# Redesigning a minibinder against ribosomal protein mL53

The target is large ribosomal subunit protein mL53 from Onygenales fungi, or possibly one domain of it.

Target sequence: MSIPLHTITSLRTTFSPFSPFSKSCRLFISLLQNPSTANPASPTHINIDITQLPRGSKQLPEMTVGFKGGKELRLEVGRLRMGFKDVVEEVGRIGRLLAKEESLKGDGQRGNTGSS

The site includes a helical face bearing Lys23, Arg26, Leu27, Ile29, Ser30, Leu31, Phe84 and Lys85. It extends to strand residues Ile50 and Gln52, and to loops carrying Pro17, Phe18 and Gln33.

The starting binder has 69 residues: QINVSLLFSEEELEEMRRRYRERGGPESMLDILKEMGFLDPGDLEDEMIREIYQRIADSLVSAFEKLDQ

Structure prediction before any mutation:
């Protein structure tokens, strides 16, 4: 299972130290880090913004994934008890839909010039 | 390389560094992560998750050994 990383533009996440609920956030942040996504000059750059809550905070971890075109996906990973694989599945679903729409946009250009 | 400062607080990094210095050797870092609750025992059975944790562990070791210079 893979995520089309080129469809992702940003990650904003909030989690607390020493919390077992933060594991999927840490794993997902790690998944998004590679040389092309870390380079601000790259077209695949992903902006990662982390808010670490104070230790003992009752606020549950969550993340918001920003995609090309301005679409956002908010994942309440703490409340919904989402594991890393659950996060990958949901983000991958949206990313694949957007990649398909991108391909279809290019194809639609050749149609319908004679249509009324 | 993973930026471990994005993943862990200073308090968490300080505790991991202390345990790493007591045990030494890069092979102990995954055990430290497990003992502190950052990974669950079953996670290492999943190849994708195991590789991510190994990258995290390698980055932590690199950071801690740099500080000992």
């Amino acid at each position: 299972m893979s995520i089309p990383l080129h469809t992702i533009t940003s990650l904003r996440t909030t989690f607390s130290p020493f919390s077992p609920f933060s594991k999927s956030c840490r794993l997902f942040i790690s998944l998004l880090q590679n040389p092309s996504t870390a380079n601000p000059a790259s077209p695949t750059h992903i902006n990662i913004d982390i808010t670490q809550l104070p230790r003992g905070s009752k606020q549950l971890p969550e993340m918001t994934v920003g995609f090309k075109g301005g679409k956002e996906l908010r994942l309440e990973v703490g409340r919904l008890r989402m594991g890393f694989k659950d996060v990958v599945e949901e983000v991958g679903r949206i990313g694949r839909l957007l990649a398909k729409e991108e391909s279809l946009k290019g194809d639609g250009q050749r149609g319908n010039t004679g249509s009324s | 390389q993973i930026n471990v400062s994005l993943l862990f607080s200073e308090e968490e990094l300080e505790e991991m560094r202390r345990r790493y210095r007591e045990r030494g050797g890069p092979e102990s870092m995954l055990d430290i992560l497990k003992e502190m609750g950052f990974l669950d025992p079953g996670d290492l059975e999943d190849e994708m998750i195991r590789e991510i944790y190994q990258r995290i562990a390698d980055s932590l070791v690199s950071a801690f050994e740099k500080l000992d210079q």

Each step makes one or two substitutions in the working design, the best binder so far. All structures and outcomes are computed rather than measured, and may be mistaken.

## 1. Ser9 and Asp43

The binder gets glutamine in place of Ser9, a loop residue against target Pro17, and tyrosine in place of Asp43, which forms a salt bridge from helix 3 to target Lys23. What the pair does, basically, is reduce predicted binding, so it is dropped.

Gln9 adds a hydrogen bond to target Gln52, while Tyr43 leans on target Leu27. Losing the charge pair may outweigh these gains, though neither substitution is tested alone.

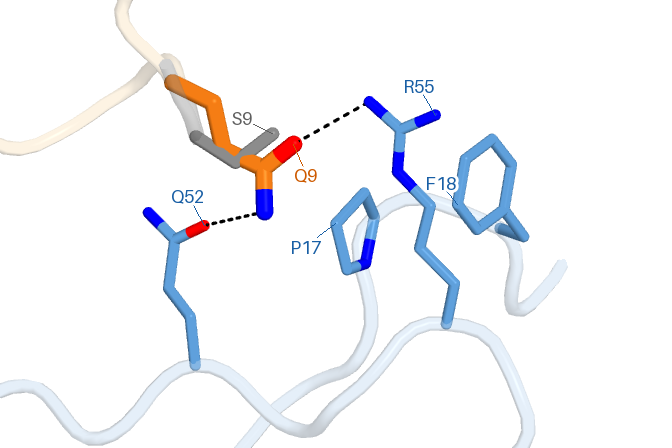
Glutamine (orange) in place of binder Ser9 (gray), with target Pro17, Phe18, Gln52 and Arg55 in blue. In every panel, a dashed line is a polar contact in that particular model; the text follows the consensus of the predictions, so the two can differ.

## 2. Tyr53

Valine goes in place of Tyr53, which rests on target Leu27 from the binder's helix 4. The prediction reads as affinity-neutral, and tyrosine stays.

Val53 hardly reaches that leucine, which suggests the ring's contact contributes little.

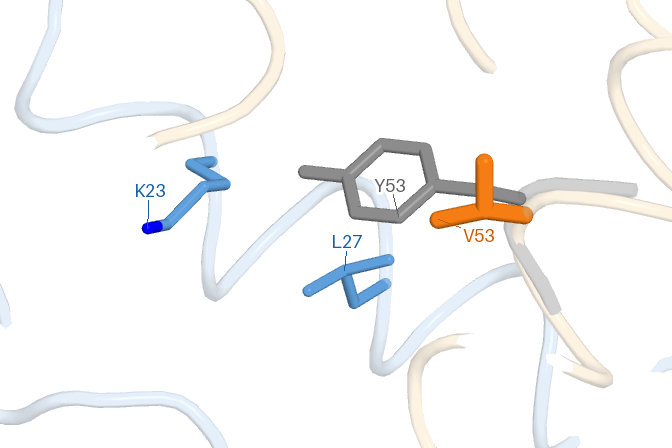
Valine in place of binder Tyr53, near target Lys23 and Leu27.

## 3. Glu12

In binder helix 1, methionine goes in place of Glu12. The glutamate lies against target Pro17 and Phe18, hydrogen-bonds to the latter's backbone and pairs with target Arg26. Carrying methionine, the binder is predicted to be stronger, and it becomes the working design.

Met12 gives up both polar interactions but keeps the packing, and a flexible, nonpolar chain plausibly suits those two rings better. Elsewhere, binder Ser5 and Leu6 gain backbone hydrogen bonds to target Gln52, and binder Ile2 meets target Gln33.

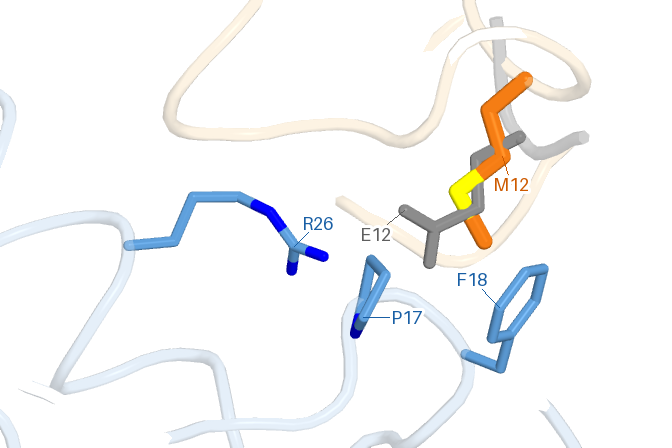
Methionine in place of binder Glu12, with target Pro17, Phe18 and Arg26.

## 4. Leu6

Lysine goes in place of Leu6, in the binder's N-terminal loop, where it touches target Ile50 and makes a backbone hydrogen bond to target Gln52. Evaluated computationally, this hurts binding, and leucine remains.

Lys6 keeps both contacts, so the likely cost is setting a charge beside a hydrophobic side chain.

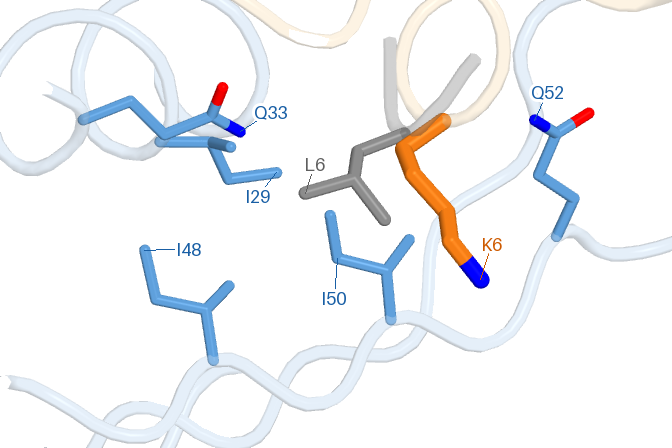
Lysine in place of binder Leu6, among target Ile29, Ile48, Ile50 and Gln52.

## 5. Gln1 and Tyr53

The binder takes methionine in place of Gln1, which grazes target Gln33, and tryptophan in place of Tyr53, on target Leu27. Together they leave predicted binding essentially as it was, and neither is kept.

Met1 remains peripheral, while Trp53 spans target Lys23 and Leu27. With both smaller and larger residues tolerated, binder position 53 looks permissive.

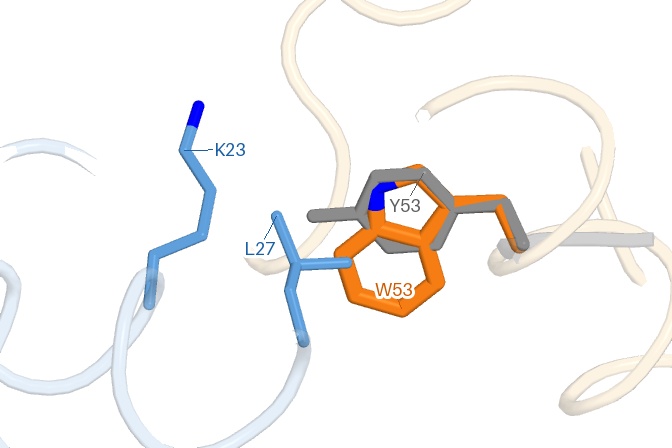
Tryptophan in place of binder Tyr53, beside target Lys23 and Leu27.

## 6. Leu6 and Asp43

Valine goes in place of binder Leu6, the neighbor of target Ile50 and Gln52, and threonine in place of binder Asp43, the partner of target Lys23. The computed verdict is affinity-reducing, and both are set aside.

Val6 retains its partners, but Thr43 has no lasting contact, and binder Met48 leaves target Leu31. The missing salt bridge, valine's shorter reach or both could be responsible.

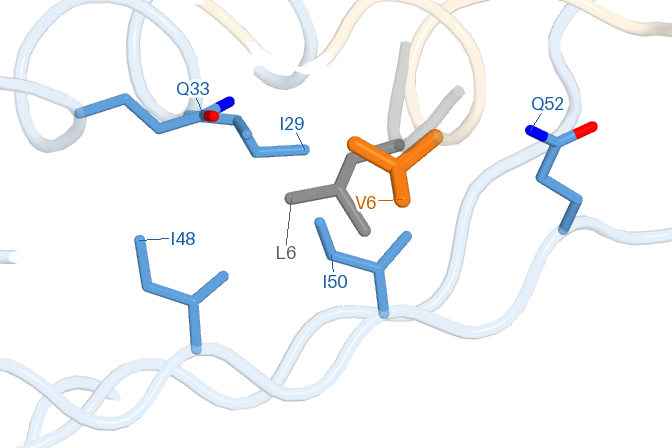
Valine in place of binder Leu6, among target Ile29, Ile48, Ile50 and Gln52.

## 7. Phe8 and Arg55

The binder gets glutamine in place of Phe8 and glutamate in place of its own Arg55. The loop phenylalanine lies on target Arg26 and makes a backbone hydrogen bond to target Gln52; the arginine, in helix 4, bonds to the backbone of target Ser30 and Gln33. This variant is expected to bind far more weakly than the working design and is discarded.

It cannot be placed reliably on the target. Stripping away the ring and replacing a hydrogen-bond donor with an acid are both plausible causes.

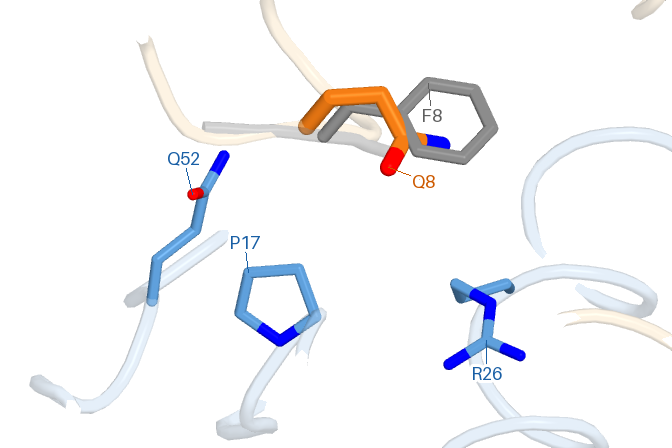
Glutamine in place of binder Phe8, with target Pro17, Arg26 and Gln52.

## 8. Leu7 and Ser9

The binder's N-terminal loop takes isoleucine in place of Leu7 and alanine in place of Ser9. The leucine contacts target Arg26 and Ile29, with a backbone hydrogen bond to the former, and the serine sits against target Pro17 and Phe18. The pair helps modelled binding, and both join Met12 in the working design.

The partners are unchanged, though binder Glu11 now settles against target Phe18. Isoleucine's branching may steady the loop, and alanine may better match the nonpolar rings, but the credit cannot be divided.

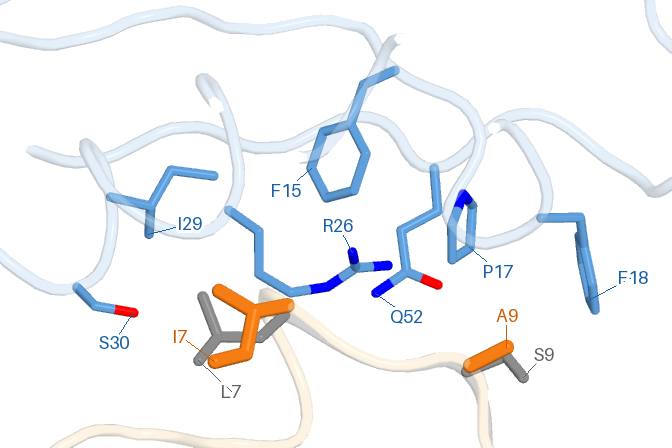
Isoleucine and alanine in place of binder Leu7 and Ser9, near target Pro17, Phe18, Arg26 and Ile29.

## 9. Ile7 and Asp46

Asparagine goes in place of binder Ile7, against target Arg26 and Ile29, and glutamate in place of binder Asp46, a loop residue paired with target Lys85. What this does is sharply reduce predicted binding, so the working design stands.

No dependable binding geometry emerges. Making a hydrophobic contact polar seems a likelier cause than lengthening an acid, although the two are not separated.

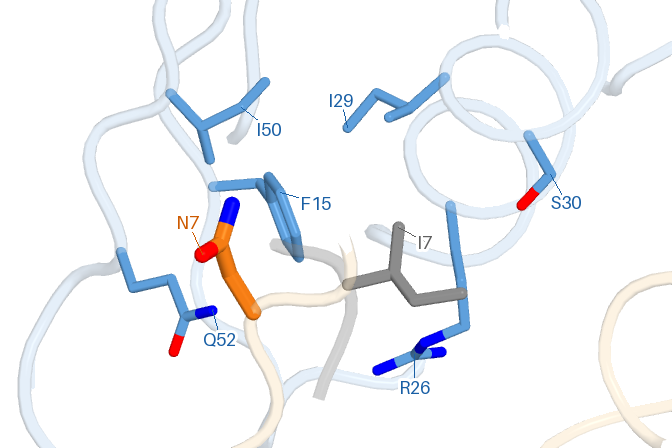
Asparagine in place of binder Ile7, overlaid on the earlier design's pose, with target Phe15, Arg26, Ile29 and Ile50.

## 10. Ile56

Lysine goes in place of Ile56, where binder helix 4 meets target Ser30. The prediction is strongly affinity-reducing, and isoleucine stays.

The binder's position on the target becomes uncertain. A long, charged side chain probably fits poorly where the two helices come together.

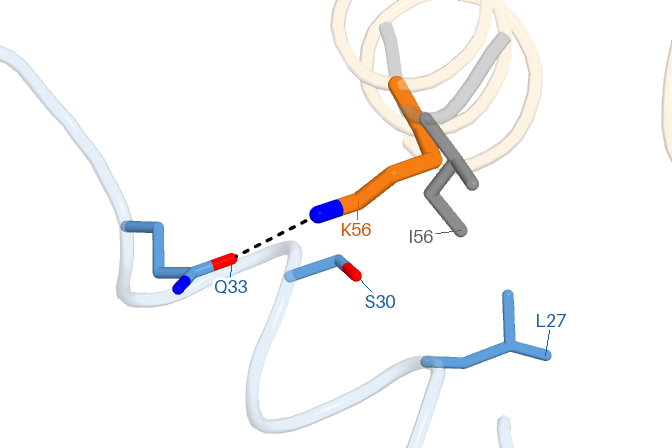
Lysine in place of binder Ile56, near target Leu27, Ser30 and Gln33.

## 11. Ile2 and Ile49

The binder receives leucine in place of Ile2, a loop contact with target Ser30 and Gln33, and glutamine in place of Ile49, a helix 4 contact with target Phe84. Carrying both, it is predicted to be weaker than the working design and is not retained.

Both new residues keep those partners, but binder Phe8 loses its backbone hydrogen bond to target Gln52. That loss may matter, as may an amide against the aromatic ring.

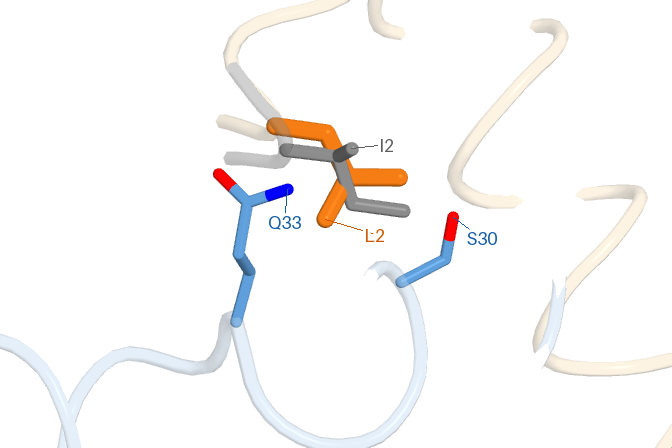
Leucine in place of binder Ile2, beside target Ser30 and Gln33.

## 12. Glu10 and Phe38

Proline goes in place of binder Glu10, a helix 1 residue with no stable target partner, and leucine in place of binder Phe38, a loop residue on target Arg26. In the calculation, this neither helps nor hurts binding appreciably, and the working design is unchanged.

Pro10 just brushes target Gln52, and Leu38 scarcely meets target Arg26. The ring seems dispensable, though new packing by binder Asp43 and Ile49 could mask a loss.

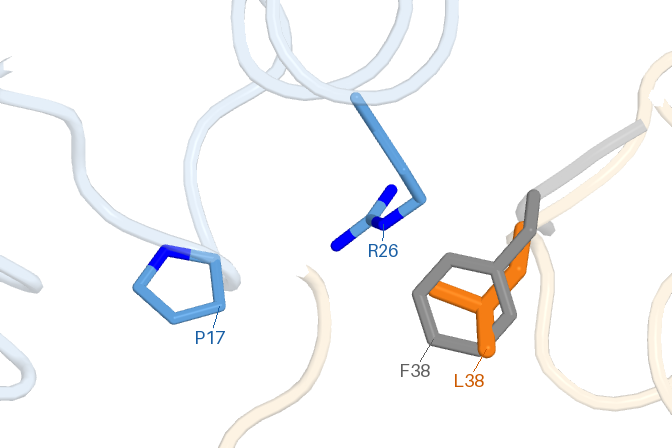
Leucine in place of binder Phe38, with target Pro17 and Arg26.

## 13. Arg55

Tryptophan goes in place of binder Arg55, which hydrogen-bonds to the target backbone at Ser30 and Gln33. Its effect is to lower predicted binding, so arginine is retained.

Trp55 only skims target Ser30 and Asn34. A rigid ring presumably cannot reproduce arginine's reach to the backbone carbonyls.

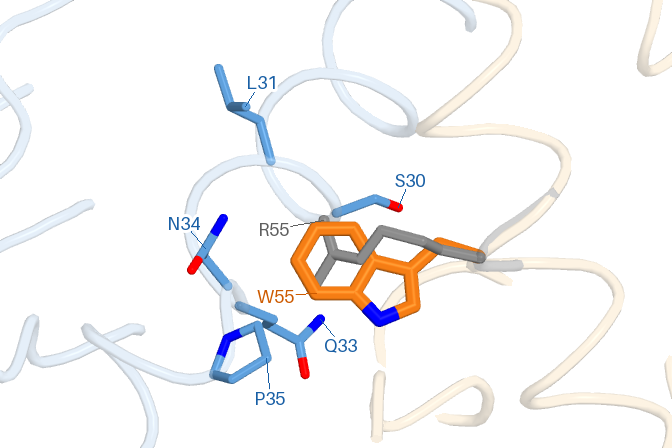
Tryptophan in place of binder Arg55, near target Ser30, Gln33 and Asn34.

## 14. Asn3 and Ile49

The binder takes aspartate in place of Asn3, a loop residue with a backbone hydrogen bond to target Gln33, and threonine in place of Ile49, on target Phe84. The pair is modelled as affinity-neutral and is not adopted.

Asp3 preserves the bond, as one might expect of a backbone interaction. Thr49 makes only glancing contact with target Leu27 and Phe84, so tight packing here appears optional.

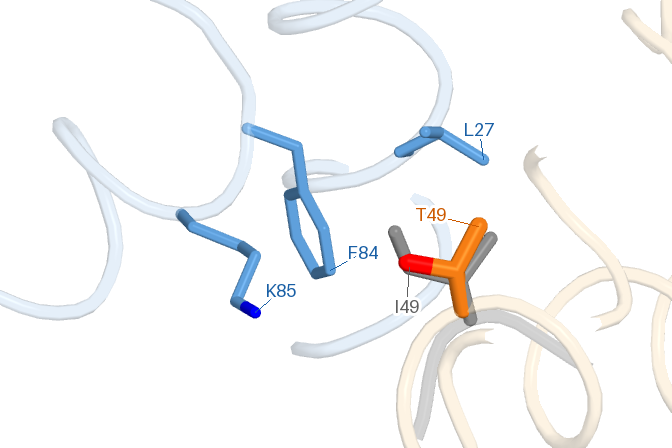
Threonine in place of binder Ile49, with target Leu27, Phe84 and Lys85.

## 15. Asp40 and Ile56

Glutamine goes in place of binder Asp40, a loop residue salt-bridged to target Lys23, and leucine in place of binder Ile56, against target Ser30. With these, the binder is expected to be weaker than the working design, and both are dropped.

Gln40 offers the lysine only an uncharged hydrogen-bond partner, Leu56 nearly loses the serine, and binder Phe8 loses its bond to target Gln52. Weaker charge pairing or looser packing could explain the result.

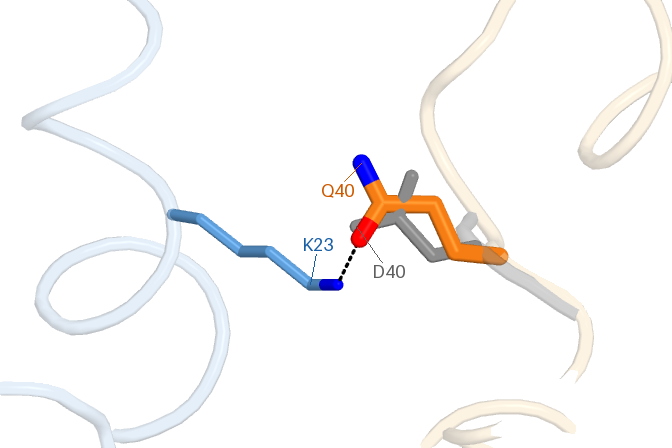
Glutamine in place of binder Asp40, beside target Lys23.

## 16. Met48 and Ile52

Binder helix 4 gets tyrosine in place of Met48, which touches target Leu31, Phe84 and Val88, and tryptophan in place of Ile52, nestled among target Leu27, Leu31 and Phe84. The pair badly hurts computed binding and is discarded.

Tyr48 now meets target Met1, Phe84 and Lys85, while Trp52 trades target Leu27 for Ser30. Binder Ile49 also loses target Phe84, suggesting that the added bulk disturbs how the helix sits.

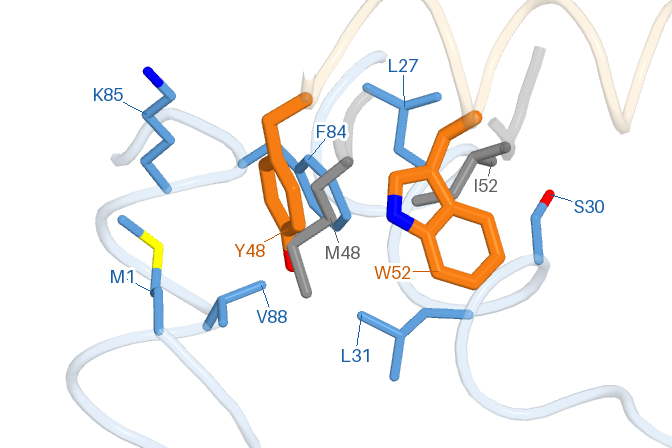
Tryptophan and tyrosine in place of binder Ile52 and Met48, around target Leu27, Leu31 and Phe84.

## 17. Ile52

Serine goes in place of binder Ile52, in the hydrophobic patch of target Leu27, Leu31 and Phe84. What it does is greatly reduce predicted binding, and isoleucine stays.

Ser52 makes a backbone hydrogen bond to target Ser30 but no longer reaches target Leu31. A small polar residue probably leaves this patch poorly covered.

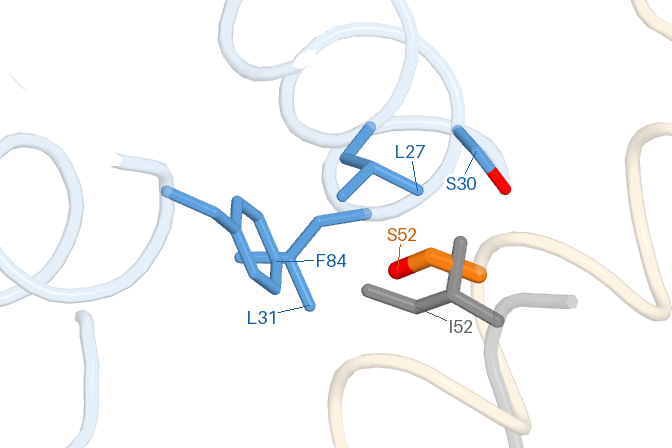
Serine in place of binder Ile52, with target Leu27, Ser30, Leu31 and Phe84.

## 18. Arg17 and Phe38

Histidine goes in place of binder Arg17, in helix 1 without a persistent target contact, and leucine in place of binder Phe38, on target Arg26. The prediction is affinity-enhancing, and both are carried forward.

His17 likewise lacks a steady partner and Leu38 only grazes target Arg26, while binder Ile49 gains target Leu27. These contacts do not explain the gain, since Leu38 and the same Ile49 contact appear in the neutral step 12. Histidine is never tested alone.

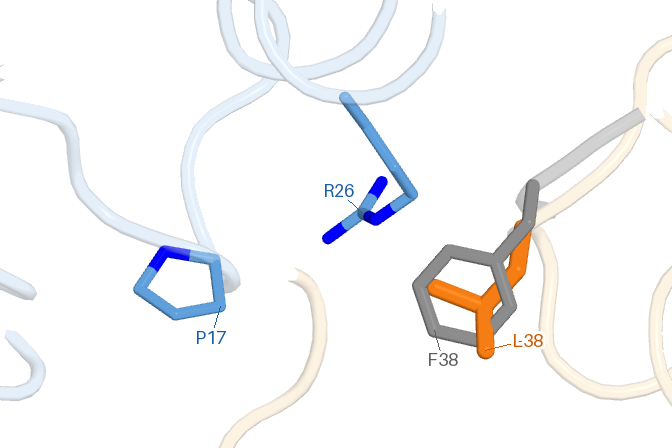
Leucine in place of binder Phe38, near target Pro17 and Arg26.

## The final design and what the target wants

The overall best design carries Ile7, Ala9, Met12, His17 and Leu38. It is predicted to bind far better than the starting design, with a confidently modelled interface.

Final sequence: QINVSLIFAEEMLEEMHRRYRERGGPESMLDILKEMGLLDPGDLEDEMIREIYQRIADSLVSAFEKLDQ

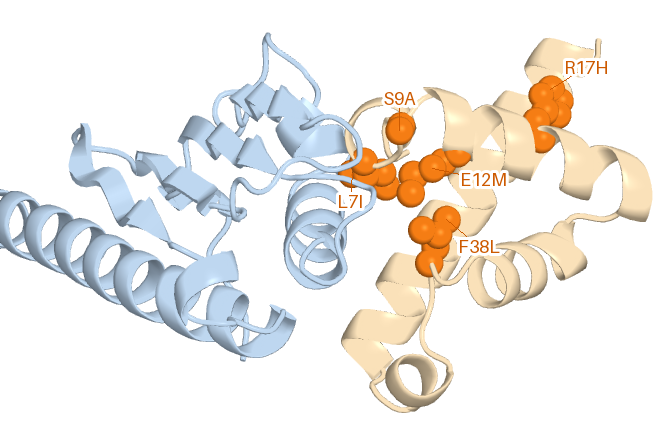
The final complex, with the target pale blue, the binder pale orange and side chains that differ from the start as orange spheres.

The predictions favor a binder whose N-terminal loop makes backbone hydrogen bonds to target Arg26, Gln33 and Gln52 while presenting hydrophobic Leu6, Ile7 and Phe8. Against target Pro17 and Phe18 they favor nonpolar residues, most clearly binder Met12 and perhaps Ala9.

On binder helix 4, they favor medium-sized aliphatic side chains, Ile52 over target Leu27, Leu31 and Phe84 and Ile56 against target Ser30, with binder Arg55 donating hydrogen bonds to the target backbone. Acids at binder positions 40, 43 and 46 complement target Lys23 and Lys85, though that evidence comes only from paired substitutions.

Binder position 53 is forgiving, and position 38 needs no ring. The predictions argue against polar or charged residues at binder positions 6 to 8, 52 and 56, against losing its Arg55, and against bulky aromatics at positions 48 and 52 together.